# Substitutions in a minibinder against a Deinococcus antitoxin protein

The target was the antitoxin Xre/MbcA/ParS-like toxin-binding domain-containing protein from Deinococcus hopiensis.

Target sequence: MRENKDLNPVKLAALLGMSVAELAQAVGSDAAVLQRESATISDLQSKLHPVAMLAHTLTQQLGSPESVRLWLRLPNAELDGLLPITFVLEGHAKDLEPLVRLSAEGVFS

Starting minibinder: SREERRLRRLRYFFDQMLDALIEMYREARSPERKRRIAEEMRFLISEYLRRVRRVEEEEEEEEEQ

Co-folded model of the target and the binder:
Amino acid sequence: MRENKDLNPVKLAALLGMSVAELAQAVGSDAAVLQRESATISDLQSKLHPVAMLAHTLTQQLGSPESVRLWLRLPNAELDGLLPITFVLEGHAKDLEPLVRLSAEGVFS
Amino acid sequence: SREERRLRRLRYFFDQMLDALIEMYREARSPERKRRIAEEMRFLISEYLRRVRRVEEEEEEEEEQ
């Protein structure tokens, strides 16, 4: 059995409560490309990686997809009251994930 | 302990979300919106408690090894 090294864009979008079109916007890709079997192409995987890392970090901390989706959609004081999902949709998951990880570590370490 | 650190991190994120919901509840002007926010608060509290239990179970299992 092959280890799950390839990111599945449909599953990733569902985890985050996003449509495939929204995920395509977030990573700078075409929604049709994300839905094809060729979605495992290396270039697409690189575009998905920052969003997948964010999803992984949030899931590890919050424990459920429902909590992840809620966190993404609540005003966040550390983001000056902006919704984290807005950052993801604007292509900033790469910058958001380290802030989530470091904030939890820095405040409590 | 590692368990204590994990629980504090969990509390940090759930408090962050609860604080946001409390503020939204205060600002909401319609009973229907307040009801929806209260439902989210109940969900969040339930998820927090379930996650605390899961962390405690995981740490207990590692201790037995």

All structures and binding effects described here were computed rather than measured, so they remain predictions, however plausible.

## Step 1: Q16L/R51Q

Gln16, in the binder's first helix, hydrogen-bonded to the target's Trp71. Arg51, in its second helix, hydrogen-bonded to the backbone of target Gln60 and lay against Gly63.

Computed binding went down sharply, and the starting design remained the template, the best design so far and the basis for the next step. The variant could not be placed reliably on the target. Leucine's side chain cannot form hydrogen bonds and glutamine has less reach than arginine, so either substitution could have been responsible.

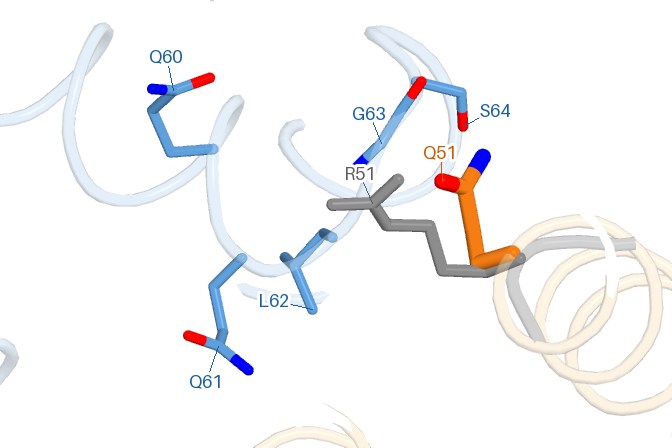
R51Q, overlaid on the template's pose near target Gln60, Gly63 and Ser64, with the old side chain gray, the new one orange and target residues blue. Only one of the repeated predictions is pictured each time, with dashes for its possible hydrogen bonds; the text counts only contacts that most of the models share.

## Step 2: L10R/A20Y/M24Q

Along the binder's first helix, Leu10 grazed the target's Gln61, Ala20 brushed Leu74 and Pro75, and Met24 rested against Leu74.

This variant was a poorer predicted binder, with an uncertain position on the target, and was dropped. Tyrosine may have crowded the target's loop, or glutamine may have been too polar for its Leu74, but the effects could not be separated.

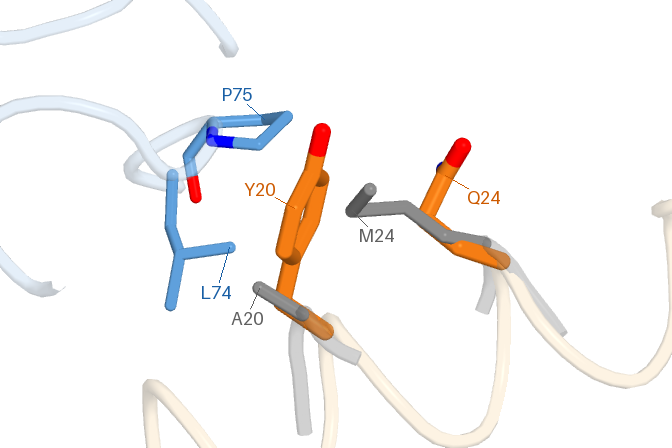
A20Y and M24Q, overlaid on the template's pose beside target Leu74 and Pro75.

## Step 3: R9Y/M17E/R50F

The binder's Arg9 leaned on target Ala104, Met17 nestled against target Leu70, Trp71 and Leu74, and Arg50 only skimmed target Ser64.

Together, the substitutions were predicted to destabilize the complex severely, leaving no dependable pose, and the template stood. M17E was a natural suspect, since burying a charge against hydrophobic side chains is costly, though the new aromatic residues may also have mattered.

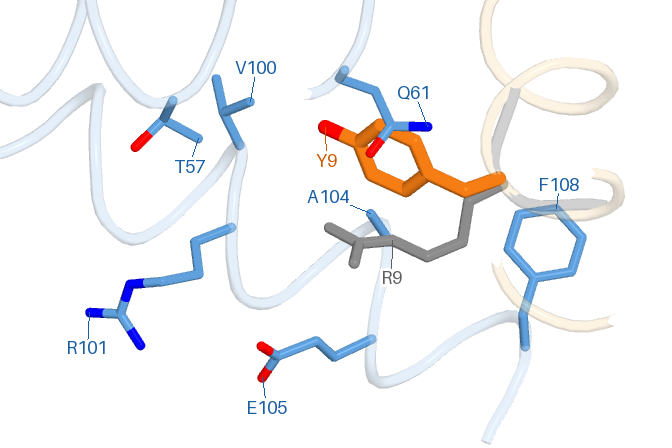
R9Y, overlaid on the template's pose among target Gln61, Val100, Ala104 and Phe108.

## Step 4: R9I

This step changed only the binder's Arg9, the neighbor of Ala104 on a target helix.

The design ranked better and became the template. Ile9 kept the same contact with target Ala104. Alanine offers only a methyl group, so a compact hydrophobic partner probably suited it better than a long, charged one.

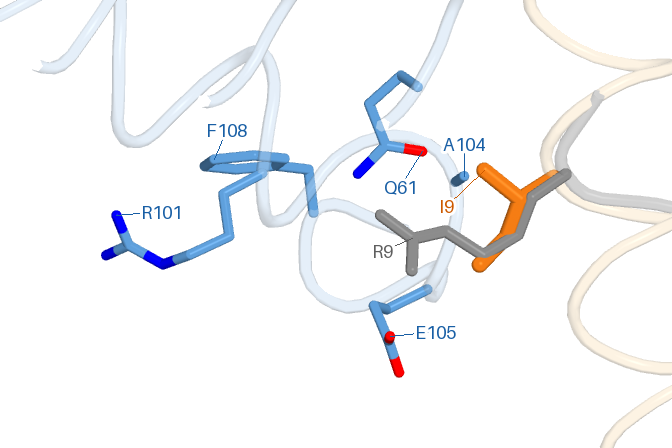
R9I beside target Gln61, Ala104 and Phe108.

## Step 5: E40R

Glu40, in the binder's second helix, made only glancing contact with the target's Leu70.

Reversing its charge was predicted to diminish binding greatly, and the substitution was discarded. No convincing bound arrangement emerged. So faint a contact does not explain the result, although repulsion from the target's nearby Arg73 is one possibility.

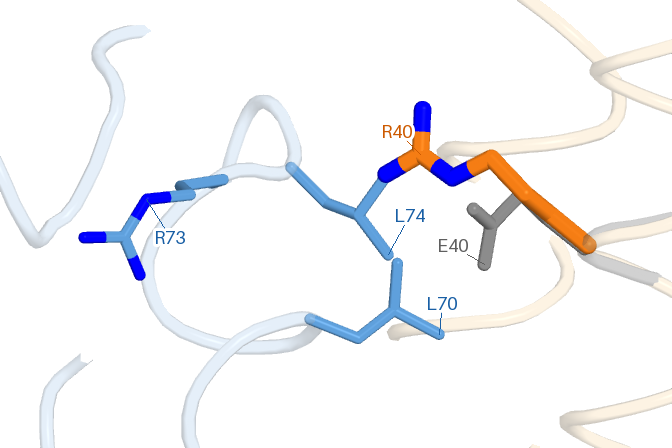
E40R, overlaid on the template's pose near target Leu70, Arg73 and Leu74.

## Step 6: M17S

In the template, the binder's Met17 sat against the target's Trp71 and Leu74.

With serine there, computed binding fell steeply and the pose became unreliable, so methionine stayed. Serine is small and polar, and would probably leave a gap where methionine's flexible chain had covered hydrophobic surface. The same need for a greasy side chain would account for the result with glutamate in step 3.

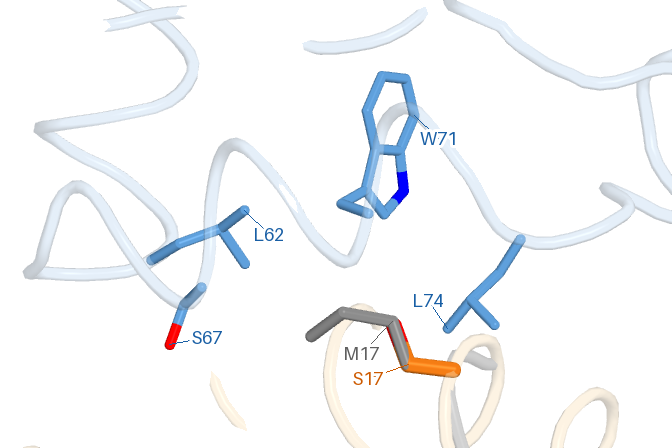
M17S, overlaid on the template's pose facing target Trp71 and Leu74.

## Step 7: L10K/F13I

The binder's Leu10 lay at the fringe of target Gln61, while Phe13 fitted among target Gln61, Leu62, Val100 and Ala104.

The pair made a much poorer predicted binder, without a trustworthy pose, and was not kept. Isoleucine is hydrophobic but shorter than phenylalanine and branched near the backbone, so it may have failed to fill the space. Lysine's share was unknown.

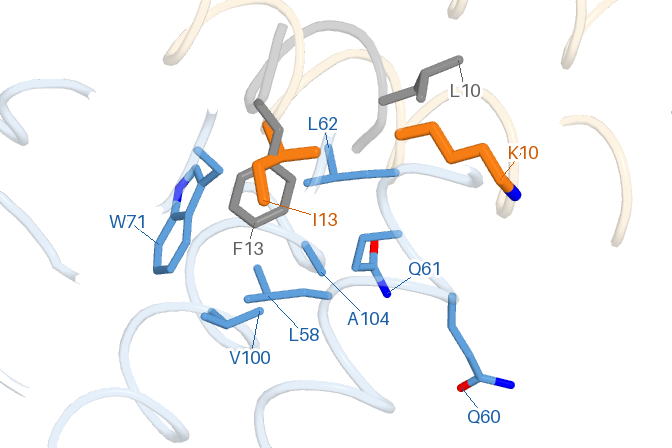
L10K and F13I near target Gln61, Leu62, Val100 and Ala104.

## Step 8: A20S/R51N/E56L

The binder's Ala20 was in light contact with target Leu74 and Pro75. Arg51 reached the backbone of target Gln60 and touched Gly63, while Glu56 had no consistent partner on the target.

This combination was predicted to boost binding greatly and became the template. Ser20 hydrogen-bonded to the backbone of target Pro75. Asn51 still touched target Gly63, and now hydrogen-bonded to Ser64, Ser67 and the backbone of Leu62. Leu56 made no lasting contact.

Elsewhere, the binder's Ile9 met target Gln61, Leu10 met Leu62 and Met17 regained Leu70, while Phe14 lost Leu62. Short polar side chains plausibly let the binder settle close to the target's loops, but no substitution could be credited individually.

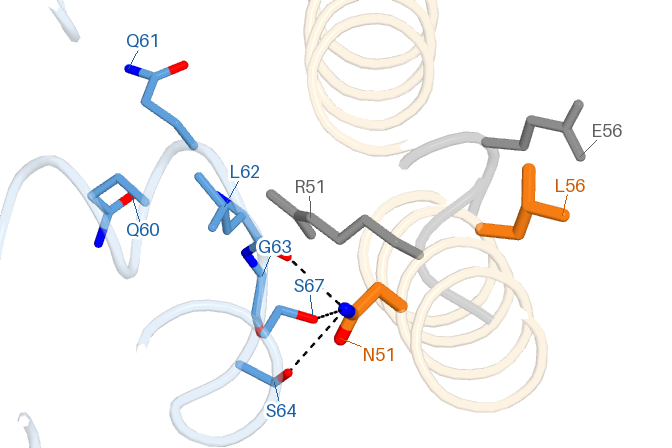
R51N and E56L, shown with target Leu62, Gly63, Ser64 and Ser67.

## Step 9: L10R/L21Y

The binder's Leu10 now rested on target Leu62, and Leu21 on target Leu74.

Computed binding went up, and both substitutions entered the template. Arg10 kept the contact with target Leu62 and added hydrogen bonds to the backbone of Gln60 and Gln61. Tyr21 stayed against target Leu74, and the binder's Phe43 picked up target Leu70.

Arginine can lay its hydrocarbon stem on a leucine while its tip reaches backbone carbonyls. L10R had also appeared in step 2, but with different companions and an earlier template.

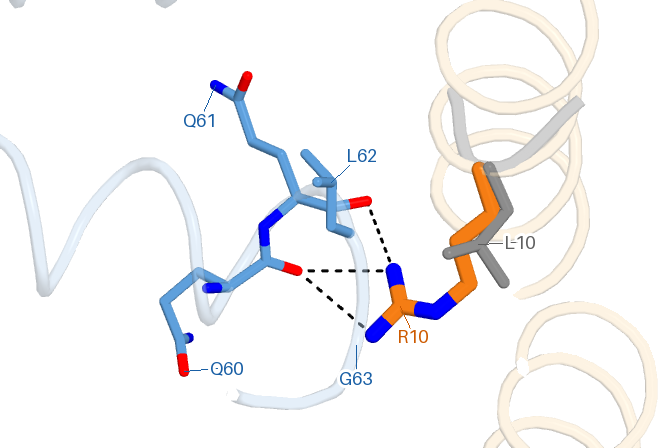
L10R beside target Gln60, Gln61, Leu62 and Gly63.

## Step 10: Y21L

The binder's Tyr21, lying against target Leu74, was changed back to leucine.

Computed binding was essentially unchanged, and the template kept tyrosine. Leu21 also covered target Leu74, while the binder's Arg10 gained a contact with Gly63 and Phe43 lost Leu70. Either side chain apparently served at position 21, which suggested that Arg10 had supplied most of the gain in step 9.

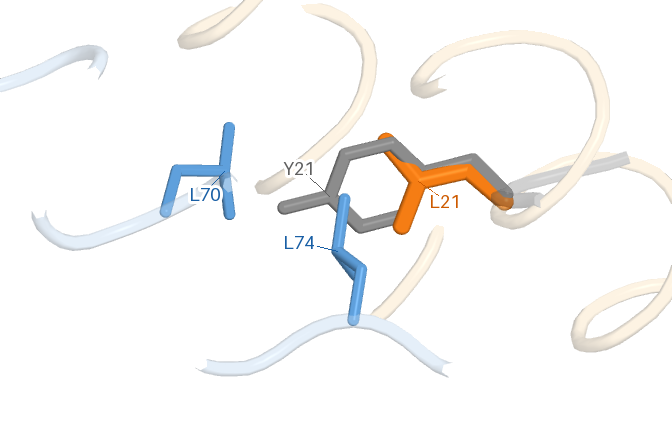
Y21L near target Leu70 and Leu74.

## Step 11: R10G/M17S/E47Q

The binder's Arg10 held the backbone of target Gln60 and Gln61 and touched Leu62, and Met17 covered target Leu70, Trp71 and Leu74. Glu47 hydrogen-bonded to target Ser64 while lying against the similarly charged Glu66.

The variant ranked far worse, had no well-defined pose and was set aside. M17S had already been damaging alone, and glycine both removed arginine's contacts and tends to loosen helices. Any benefit from neutralizing Glu47 would have been hidden.

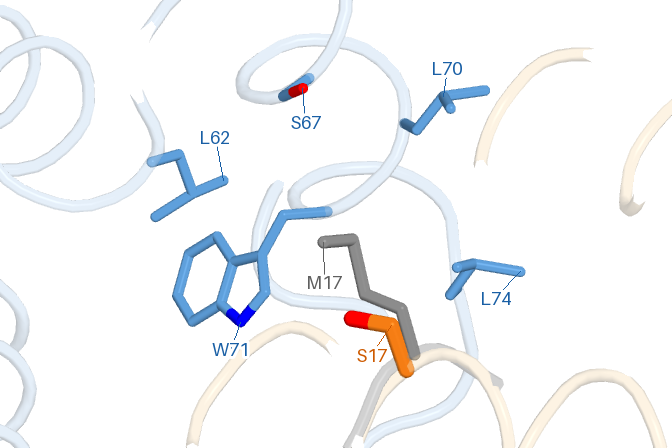
M17S, overlaid on the template's pose beside target Leu70, Trp71 and Leu74.

## Step 12: F13I/Y21Q/N51S

The binder's Phe13 contacted target Gln61, Leu62 and Val100, and Tyr21 contacted target Leu74. Asn51 was hydrogen-bonded along the target's stretch from Leu62 to Ser67.

A large drop in computed binding followed, with no reliable placement, so the template was retained. Each substitution offered a possible cause: less bulk at 13, less hydrophobic surface at 21 and less reach at 51. F13I recurred from step 7, which was suggestive without isolating it.

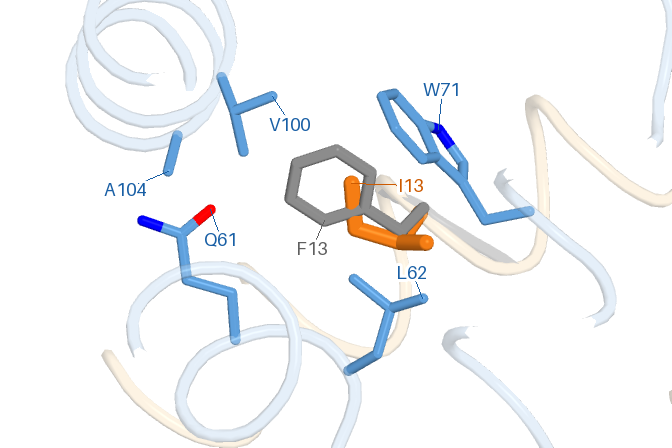
F13I, overlaid on the template's pose among target Gln61, Leu62 and Val100.

## Step 13: F43S

Phe43, in the binder's second helix, lay across the target's Glu66 and Leu70.

Serine was predicted to destabilize the complex and was not adopted. Ser43 had no persistent contact with the target, although the binder's Arg10 gained one with Gly63. The ring probably helped by covering the target helix, a useful job but not one the modelled pose depended on.

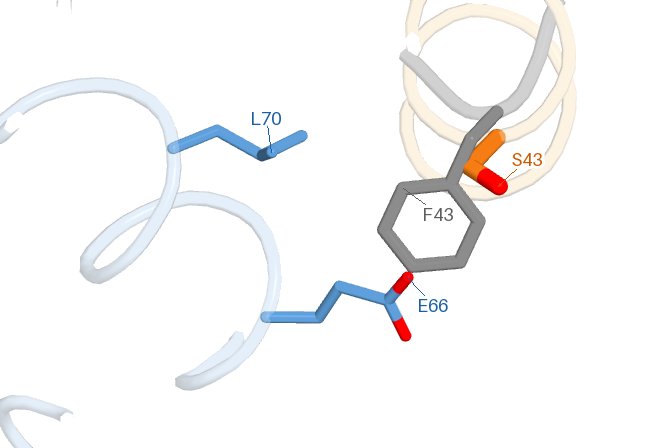
F43S opposite target Glu66 and Leu70.

## Step 14: R8M

Early in the binder's first helix, Arg8 lay alongside the target's Val107 and Phe108.

The methionine variant ranked about level with the template and did not replace it. Met8 touched the same target residues, suggesting that the length of the side chain mattered more here than its charge.

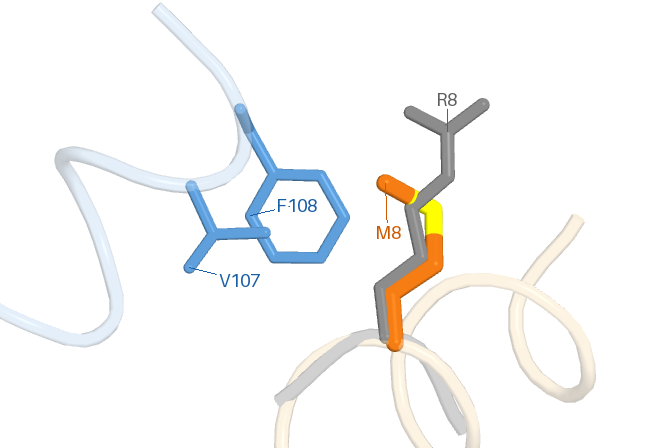
R8M next to target Val107 and Phe108.

## Step 15: Y12T/Y21W

The binder's Tyr12 hydrogen-bonded to target Glu78 and leaned on Ser103 and Val107. Tyr21 sat on target Leu74.

These substitutions were predicted to diminish binding heavily, and neither was kept. Thr12 touched target Phe108 but none of tyrosine's former partners, while Trp21 still met Leu74. The binder's Arg8 and Ile9 lost target Phe108, and Phe13 gained Ser103. Threonine's short reach seemed the likelier cause, though tryptophan's bulk could not be excluded.

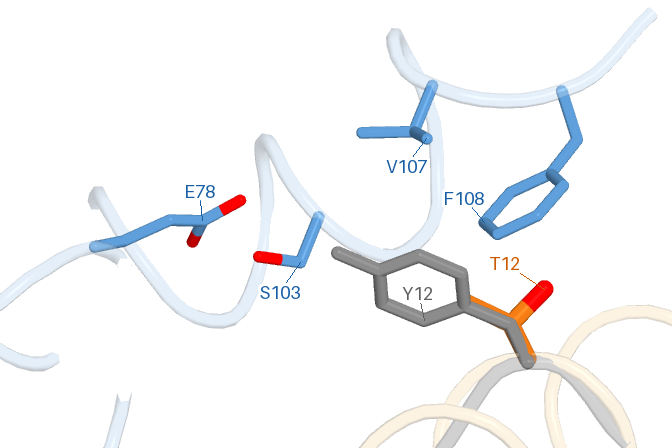
Y12T with target Glu78, Ser103, Val107 and Phe108.

## Step 16: R5H/L44Q

The binder's Arg5 rested against target Phe108, and Leu44 against target Leu70.

The result was a far poorer predicted binder whose pose was in doubt, and the template held. Glutamine may have spoiled a leucine-to-leucine contact, or histidine may have fallen short of the target's aromatic ring.

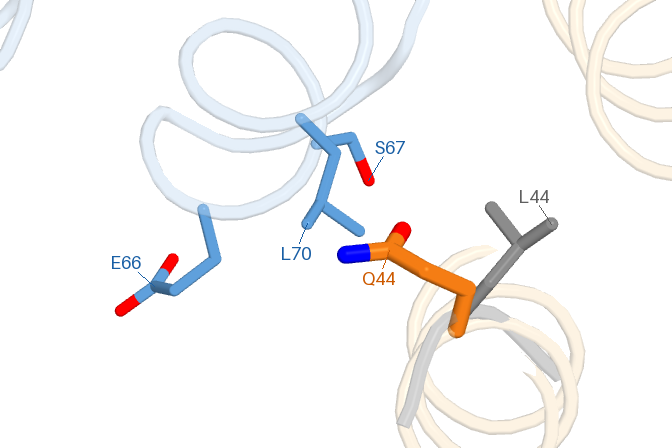
L44Q, overlaid on the template's pose near target Glu66, Ser67 and Leu70.

## Step 17: Q16L

The binder's Gln16, still hydrogen-bonded to target Trp71, was this time replaced alone.

Computed binding went down dramatically, no credible pose remained, and glutamine was kept. Leucine cannot accept a hydrogen bond from tryptophan's ring NH, so it probably left that group unpaired. This substitution might have been enough to explain step 1, leaving the effect of R51Q unresolved.

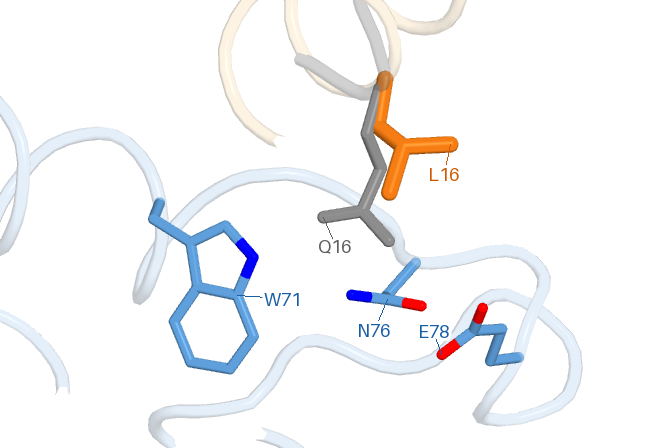
Q16L, overlaid on the template's pose near target Trp71, Asn76 and Glu78.

## The final design

The best design was the template from step 9, carrying R9I/L10R/A20S/L21Y/R51N/E56L. It ranked far better than the starting design, and its interface was predicted with confidence.

Final sequence: SREERRLRIRRYFFDQMLDSYIEMYREARSPERKRRIAEEMRFLISEYLRNVRRVLEEEEEEEEQ

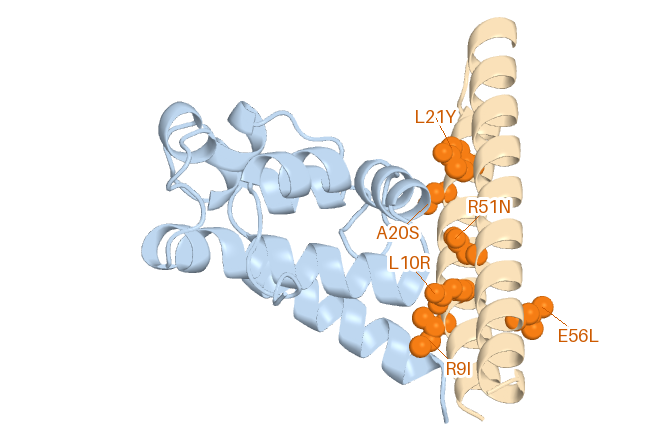
The whole final complex, with the target pale blue, the binder pale orange and side chains that differ from the start as orange spheres.

## What this target wants from a binder

The predictions favored hydrophobic cover for the target's Leu70, Trp71 and Leu74. Binder Met17 was central, supported by Phe43, Leu44, Met24 and either tyrosine or leucine at 21. Toward the target's last helix, they favored isoleucine over arginine at binder position 9 and accepted a long side chain, charged or not, at 8. Aromatic residues at 12 and 13 also appeared valuable, although neither position was tested alone.

Well-placed hydrogen bonds completed the modelled interface. Binder Gln16, paired with target Trp71, had the most direct support, followed by Arg10 reaching the backbone of target Gln60 and Gln61. Ser20 beside target Pro75 and Asn51 beside target Ser64 and Ser67 were favored as part of a group.

The clearest things to avoid, by these predictions, were serine at binder position 17 or 43, leucine at 16 and arginine at 40, even though Glu40 made almost no contact with the target.